DUF4365 domain-containing protein and a nanobody: questions and answers on binder substitutions

The target is a DUF4365 domain-containing protein from Synechococcales.

Target sequence: MSDLDAFLRWNSGHLLENRTRGAYAEWLVHRALGIDPGQHRVEWAEVDVTFGTITLEVKSAAFVQSWQQTRPSTISFPIEQRVATAYVFCLLAEEDPDLVNPQELSQWRFWVVPTAKLHGERRSIGLQPLIRAYGAGLRFEELASRIQALRKVLAEGSSGAAEMAPPC

Starting nanobody, numbered straight along the chain: QVQLQESGGGLVQAGGSLRLSCAASGSIISNYQVGWYRQAPGKQRELVAAIYPDGSTFYANSVKGRFTISRDNAANTVYLQMNSLKPEDTAVYYCNVVDYLSAAPAPSYWGQGTQVTVSS

The two are predicted to dock like this:
Amino acid sequence: MSDLDAFLRWNSGHLLENRTRGAYAEWLVHRALGIDPGQHRVEWAEVDVTFGTITLEVKSAAFVQSWQQTRPSTISFPIEQRVATAYVFCLLAEEDPDLVNPQELSQWRFWVVPTAKLHGERRSIGLQPLIRAYGAGLRFEELASRIQALRKVLAEGSSGAAEMAPPC
Amino acid sequence: QVQLQESGGGLVQAGGSLRLSCAASGSIISNYQVGWYRQAPGKQRELVAAIYPDGSTFYANSVKGRFTISRDNAANTVYLQMNSLKPEDTAVYYCNVVDYLSAAPAPSYWGQGTQVTVSS
Repeated sequence: MSDLDAFLRWNSGHLLENRTRGAYAEWLVHRALGIDPGQHRVEWAEVDVTFGTITLEVKSAAFVQSWQQTRPSTISFPIEQRVATAYVFCLLAEEDPDLVNPQELSQWRFWVVPTAKLHGERRSIGLQPLIRAYGAGLRFEELASRIQALRKVLAEGSSGAAEMAPPC
Repeated sequence: QVQLQESGGGLVQAGGSLRLSCAASGSIISNYQVGWYRQAPGKQRELVAAIYPDGSTFYANSVKGRFTISRDNAANTVYLQMNSLKPEDTAVYYCNVVDYLSAAPAPSYWGQGTQVTVSS
């Protein structure tokens, strides 16, 4: 094992840690879309992912954190930064700390939400509002198709497309 | 365009069972993520269970082990088997489909709902 590999494992090998899980979620979105995230992650880039004519902000959360817990965490995604075309909310949805594995793609759920559909004064969105508006969440294999469908609608503009309000 | 019709609701004693049906017409139900939601008086609608096109399922924690979602592709119908019913399960139950491949931003379709009342 090279010194670089040892350093990367020591520094970035704990995928349950909040910052690292966030970076991993961003990586997963690039991987789903089949696009190059670049040689190095840019932490303070204005948007997390550029995909053709749209840009994406990636937010992650998990029920199981890197520390000891008495119960699963309450899920909340910050949405104060409203510069991207859409948000991709990524949930590591396993609640059993003995089973959680961030590298197991079947443990992730995703929601793709146009920024324009988010309530303008809301600073965060919880899991239940996402589920009420957008269903139980996408699996990883469904993520690319949903983002591609959204890009097509946004590229065509408002002509002939009905805007759907989320269920309250 | 898909149209959904729920049935199977009613009045049942606590500990009892009901089976809800969501029959689809106008499209093939196995193409969608299909969910059962419920709304109790004065509460917001909540997801109870969902089934994906590949047959995998999701359950809310409050119903795990008691409720089972299933799909019959030949009948174009999704079911919710509800066992060990409790008074807090009392709600209008709605079937919903989400077309995650649609070009629309949040394309979902709802049934009319079926009342489930659980008496103690």

Everything said here about structure and binding is inferred by computation; none of it has been observed in an experiment.

Q: What's the effect of D54Q/S56T on binding to the target?

A: Negative, and by a large margin in the prediction. Both residues sit in the binder's CDR2 loop. In the starting design, which is the first working design, Asp54 forms a salt bridge with the target's Arg139, although it also lies near the like-charged Glu141, and Ser56 hydrogen-bonds to Arg139. In the variant, Gln54 only brushes Glu142 and Thr56 makes slight contact with Arg139. The binder's Gln33 also loses its packing on Ala136. A likely reason is that glutamine carries no charge, so it cannot replace the salt bridge. The working design stays as it is.

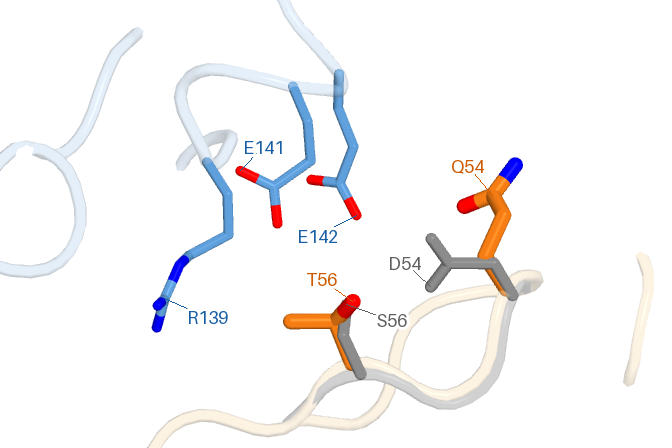
D54Q/S56T beside target residues Arg139, Glu141 and Glu142, with the old side chains in gray, the new ones in orange and the target in blue. These views use one predicted model apiece and draw its polar contacts as dashes; the description keeps to bonds found in a majority of the models.

Q: If we swap in the Y52I/D54N variant, does the binder hold onto the target any differently?

A: Yes, it is predicted to lose hold, and badly. Tyr52, also in CDR2, does several jobs in the working design: it hydrogen-bonds to Arg109 and to the backbone of Gly137, and it packs against Arg139. Asp54 holds Arg139 through its charge. With both replaced, the model finds no dependable way to dock the two proteins, so there are no new contacts to read. Isoleucine cannot hydrogen-bond through its side chain and asparagine is uncharged, which may explain the loss, but the two effects can't be separated here. The variant is dropped.

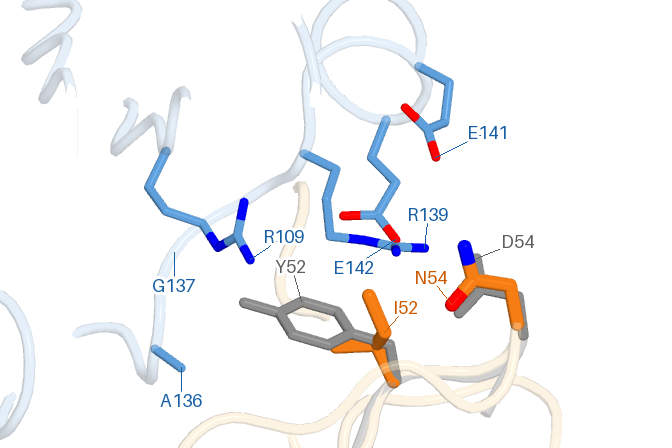
Y52I/D54N beside target residues Arg109, Ala136, Gly137, Arg139, Glu141 and Glu142.

Q: Is the Y100R variant worse at binding than the working design?

A: Yes, much worse, according to the prediction. Tyr100 is in the long CDR3 loop, where it packs on the target's Leu138 and Glu142. With arginine there, the modelled complex becomes unreliable. A positive charge near Glu142 might look attractive on paper, and the contacts don't explain why it fails. Tyr100 stays.

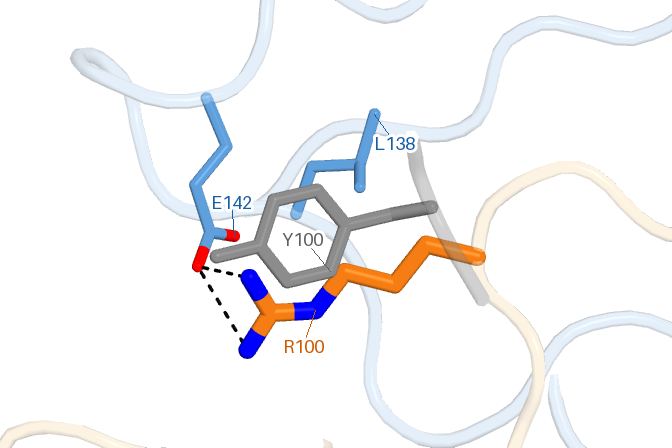
Y100R beside target residues Leu138 and Glu142.

Q: Thinking about D54R for the binder. Is it worth it?

A: Probably not; binding is predicted to fall, though less drastically than in the variants above. This substitution is made alone, so the drop belongs to position 54. The salt bridge from Asp54 to Arg139 disappears, and Arg54 only grazes Glu141. Farther off, Gln44 no longer packs on Arg132, nor Pro105 on Lys117. The likely problem is charge: arginine puts a positive group where the target already presents one, Arg139. Asp54 is kept.

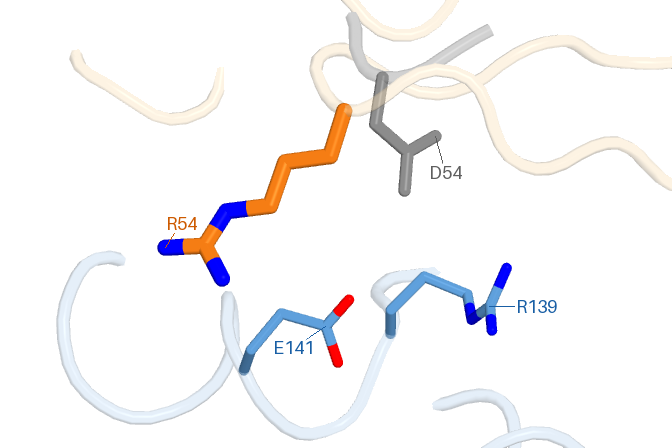
D54R beside target residues Arg139 and Glu141.

Q: If you can, please tell me: with the A104D/A106E variant, does the binder become less sticky toward the target?

A: No, it is predicted to become stickier. Both residues are in CDR3. Position 104 hydrogen-bonds to Arg146 through its backbone, before and after, and position 106 packs on Tyr134, before and after. The listed contacts therefore don't account for the gain. One possible reason is that the two new acids add negative charge near the target's Lys117, which the neighboring Pro105 packs on. The credit is shared, since the two come together. Both are carried forward, so the working design now has Asp104 and Glu106.

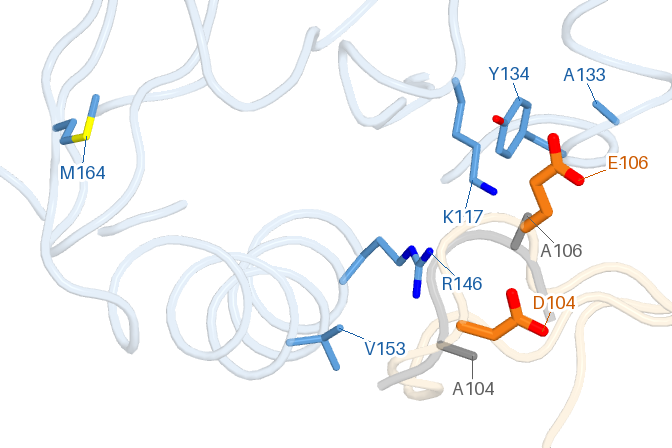
A104D/A106E beside target residues Lys117, Ala133, Tyr134, Arg146, Val153 and Met164.

Q: Does Y52E/D54K hurt the binder's binding?

A: Yes, it is predicted to hurt binding severely. Glu52 does gain a salt bridge with Arg146, but it also packs against Glu142, which has the same charge. The contacts of Tyr52 with Arg109, Gly137 and Arg139 are gone, as is the salt bridge from Asp54, and Lys54 only skims Ser145. The whole binder shifts: Gln33, Phe58 and Val98 pick up packing on Gly135, Ala136 and Tyr134 respectively, while Gln33 loses its hydrogen bond to the Gly137 backbone and Tyr100 loses Leu138 and Glu142. The new salt bridge seems not to repay what is given up. The working design is unchanged.

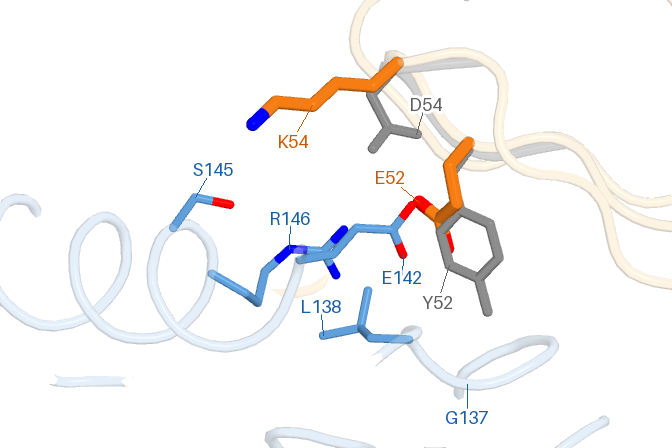
Y52E/D54K beside target residues Gly137, Leu138, Glu142, Ser145 and Arg146.

Q: What's the effect of Y52Q/L101R on binding to the target?

A: Negative, again with a large predicted loss. Leu101, in CDR3, packs on the target's Ser145 in the working design, and Tyr52 makes its usual hydrogen bonds and packing. With both changed, the model can't place the binder with any certainty. Glutamine can still hydrogen-bond but lacks tyrosine's aromatic ring, which may matter against Arg139; the part played by Arg101 is unknown. Neither substitution is kept.

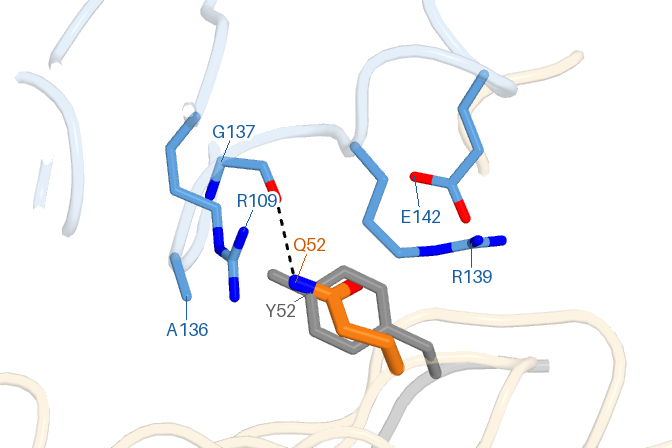
Y52Q beside target residues Arg109, Ala136, Gly137, Arg139 and Glu142.

Q: If we swap in the D54E/Y100E variant, does the binder hold onto the target any differently?

A: Yes, it loses hold, and the predicted drop is large. Tyr100 now packs on Leu138, Glu142, Ser145 and Arg146, so it has more to lose than in the starting design. Once more no trustworthy docked arrangement emerges. Glu54 keeps the negative charge of Asp54, but Glu100 would bring a negative charge close to Glu142, a plausible source of repulsion. How much each substitution contributes is unclear. The variant is set aside.

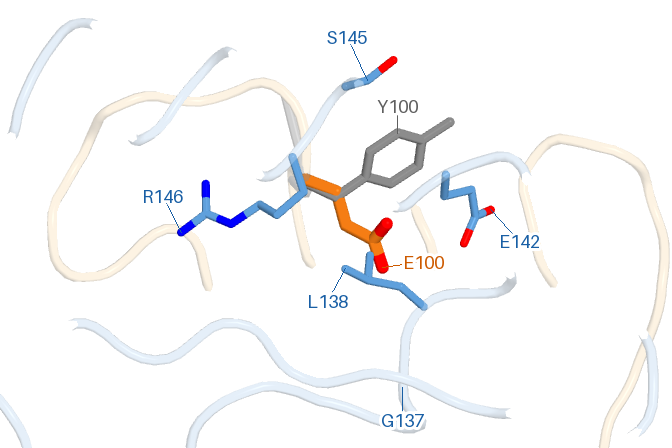
Y100E beside target residues Gly137, Leu138, Glu142, Ser145 and Arg146.

Q: Is the Y52T/D54E variant worse at binding than the working design?

A: Yes, far worse by the prediction, and the docking is too uncertain to show what the new side chains touch. Threonine keeps a hydroxyl group but is much smaller than tyrosine and has no ring, so it probably can't cover Arg139 as Tyr52 does. Glu54 retains its charge but is longer than aspartate, and its share of the loss can't be isolated. Tyr52 and Asp54 remain.

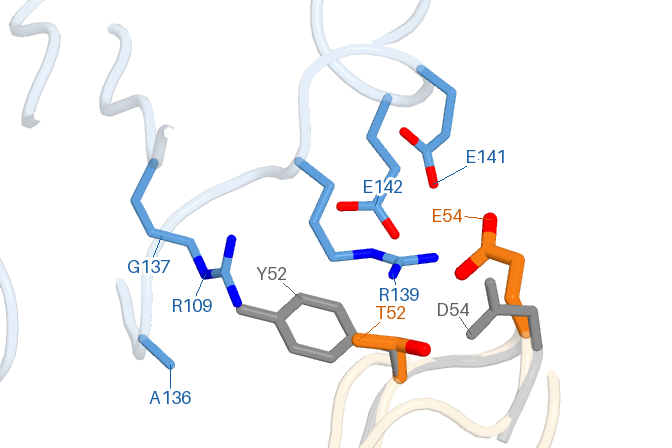
Y52T/D54E beside target residues Arg109, Ala136, Gly137, Arg139, Glu141 and Glu142.

Q: Thinking about V98I/S102N for the binder. Is it worth it?

A: Probably not; binding is predicted to fall. Both positions are in CDR3. Ile98 packs on Tyr134, which Val98 only just reaches, and Phe58 and Ala103 gain packing on Ala136 and Leu150. Against that, position 102 loses its backbone hydrogen bond to Arg146, and Asn102 makes only light contact with Ala149. Tyr37, Tyr100 and Leu101 also lose packing on Ile131, Arg146 and Ser145. The lost backbone bond may outweigh the added greasy contact, but the pair isn't separated. The working design stands.

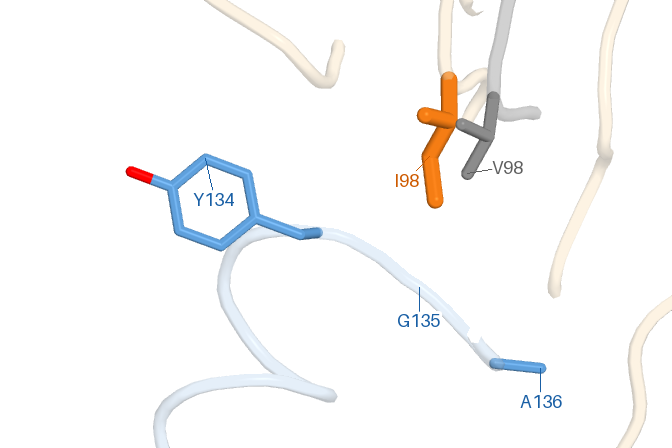
V98I beside target residues Tyr134, Gly135 and Ala136.

Q: If you can, please tell me: with the E106S variant, does the binder become less sticky toward the target?

A: No, it is predicted to be about equally sticky. Glu106 packs on Tyr134, whereas Ser106 touches Tyr134 and Lys117 only lightly. Since this substitution is made alone, it suggests that the glutamate's charge and size are not essential at this position while Asp104 is present. With no gain to carry forward, the working design keeps Glu106.

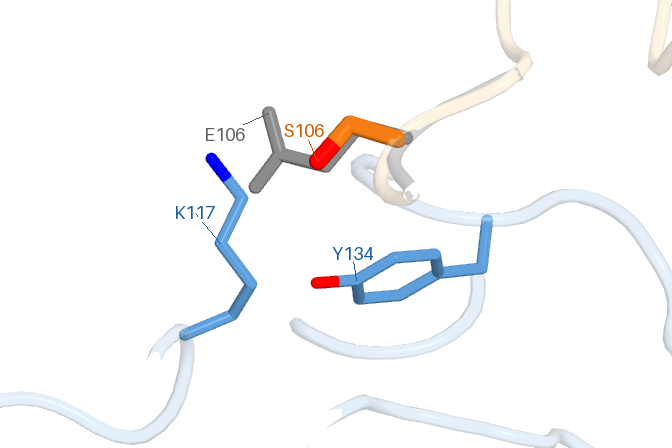
E106S beside target residues Lys117 and Tyr134.

Q: Does A50S/Y100L hurt the binder's binding?

A: Yes, the prediction is that it hurts binding. Position 50, in CDR2, barely meets Ala136 either way. Leu100 still packs on Leu138 and Glu142 but gives up Ser145 and Arg146. Elsewhere, Tyr37 trades a hydrogen bond to the Ile131 backbone for one to that of Ala136, Gln44 and Arg45 gain contacts with Gln128, and Leu47 and Leu101 lose packing on Ile131 and Ser145. A greasy leucine may be a poor match for the charged residues Glu142 and Arg146, though Ser50 could contribute too. Tyr100 is retained.

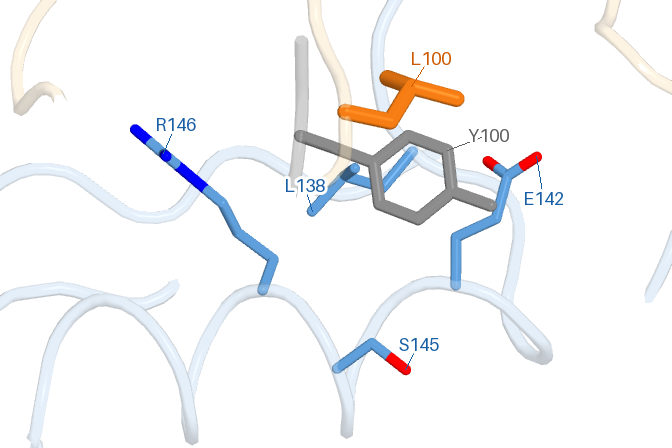
Y100L beside target residues Leu138, Glu142, Ser145 and Arg146.

Q: What's the effect of Y100S on binding to the target?

A: Positive, by prediction. Ser100 gives up much of tyrosine's packing but still packs on Glu142, and its backbone hydrogen-bonds with the backbone of Arg146. Tyr37 now packs on Arg132 and hydrogen-bonds to the Gly135 backbone, and Leu47 packs on Gly135. In exchange, the packing of Gln33 on Ala136, Tyr37 on Ile131 and Leu101 on Ser145 is lost. A small, polar side chain may simply suit this spot beside Glu142. The substitution is made alone, so the gain is its own, and Ser100 joins the working design.

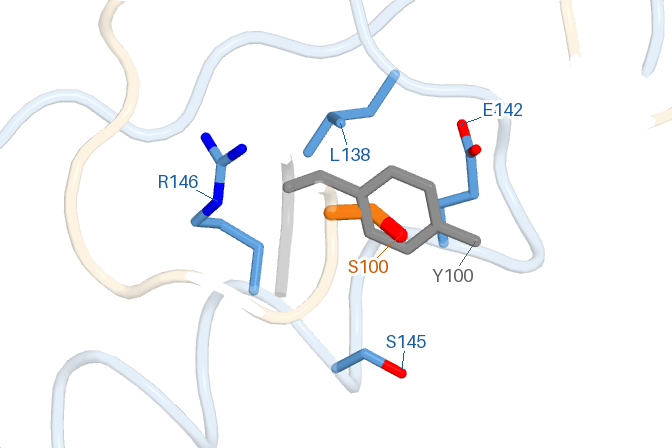
Y100S beside target residues Leu138, Glu142, Ser145 and Arg146.

Q: If we swap in the D99K/S100N variant, does the binder hold onto the target any differently?

A: Yes, it is predicted to lose much of its hold. Asn100 actually gains contacts, packing on Leu138 and hydrogen-bonding to Glu142. But the backbone hydrogen bonds from positions 99 and 100 to Arg146 both vanish, and Lys99 finds no lasting partner. Gln33 and Tyr37 regain packing on Ala136 and Ile131, while Tyr37 loses Arg132 and Gly135, and Gln44 loses its hydrogen bond to Arg132. Lysine's positive charge near Arg146 may be part of the trouble. Asp99 and Ser100 stay.

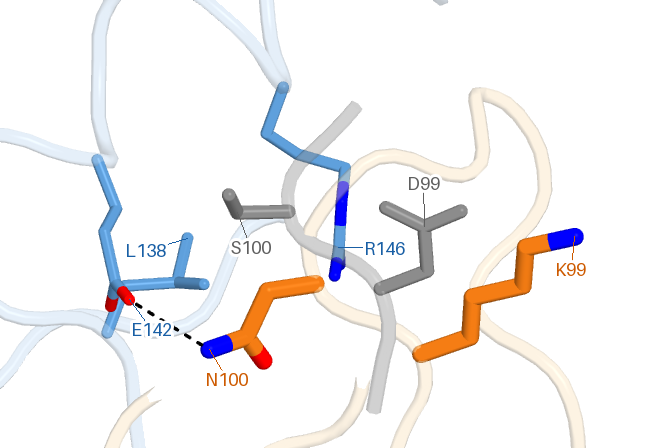
D99K/S100N beside target residues Leu138, Glu142 and Arg146.

Q: Is the D54T/S100A variant worse at binding than the working design?

A: Yes, much worse in the prediction. Thr54 makes no stable contact, so the salt bridge with Arg139 is lost. Ala100 only lightly touches Leu138, Glu142 and Arg146, without the backbone hydrogen bond seen with serine. Tyr37 and Leu47 also lose their newer contacts with Arg132 and Gly135. The missing charge at position 54 is a likely factor, but the two substitutions can't be told apart. The working design is left as it was.

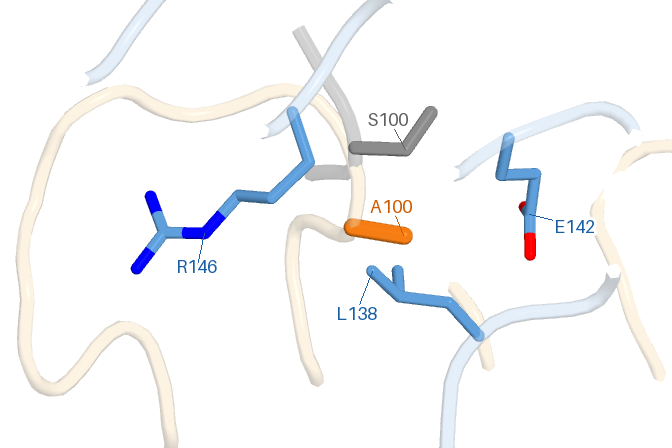
S100A beside target residues Leu138, Glu142 and Arg146.

The overall best is therefore the starting nanobody with Y100S, A104D and A106E, predicted to bind far better than the start.

Final design: QVQLQESGGGLVQAGGSLRLSCAASGSIISNYQVGWYRQAPGKQRELVAAIYPDGSTFYANSVKGRFTISRDNAANTVYLQMNSLKPEDTAVYYCNVVDSLSADPEPSYWGQGTQVTVSS

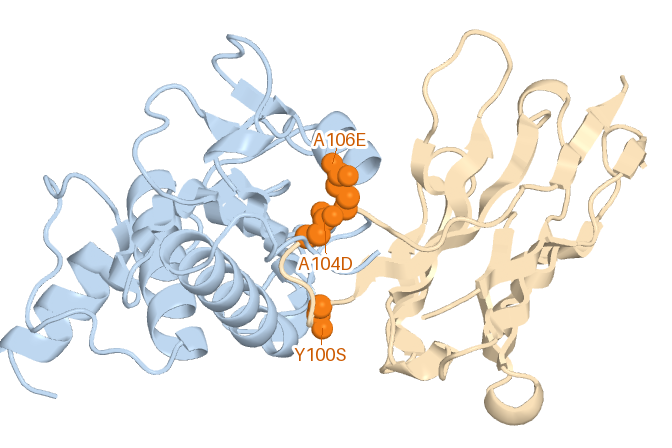
The whole final complex, with the target in pale blue, the binder in pale orange and the side chains that differ from the start as orange spheres.

What does this target want from a binder? The predictions favor keeping Asp54, whose negative charge pairs with the target's Arg139. Arginine alone is predicted to weaken binding there, and every other replacement fares badly too, though always alongside a second substitution. Even glutamate is no proven stand-in. They also favor Tyr52, which combines an aromatic ring with hydrogen bonding at Arg109, Gly137 and Arg139; isoleucine, glutamate, glutamine and threonine all accompany large losses, again never tested alone.

At position 100, beside Glu142, small and polar serine is favored over tyrosine. Arginine is a poor choice there, and glutamate, leucine, asparagine and alanine look unpromising, with the doubt that each comes with a partner. Near Lys117, acids at 104 and 106 help as a pair, and both form salt bridges with it in the final model, yet serine at 106 does about as well. Around Arg146, it seems wise to protect the backbone hydrogen bonds from positions 99, 100 and 102, and to avoid adding positive charge at 99. Gln33, Tyr37, Gln44 and Leu47 support the modelled interface as well, but they are never varied, so keeping them is a cautious choice, not a tested one.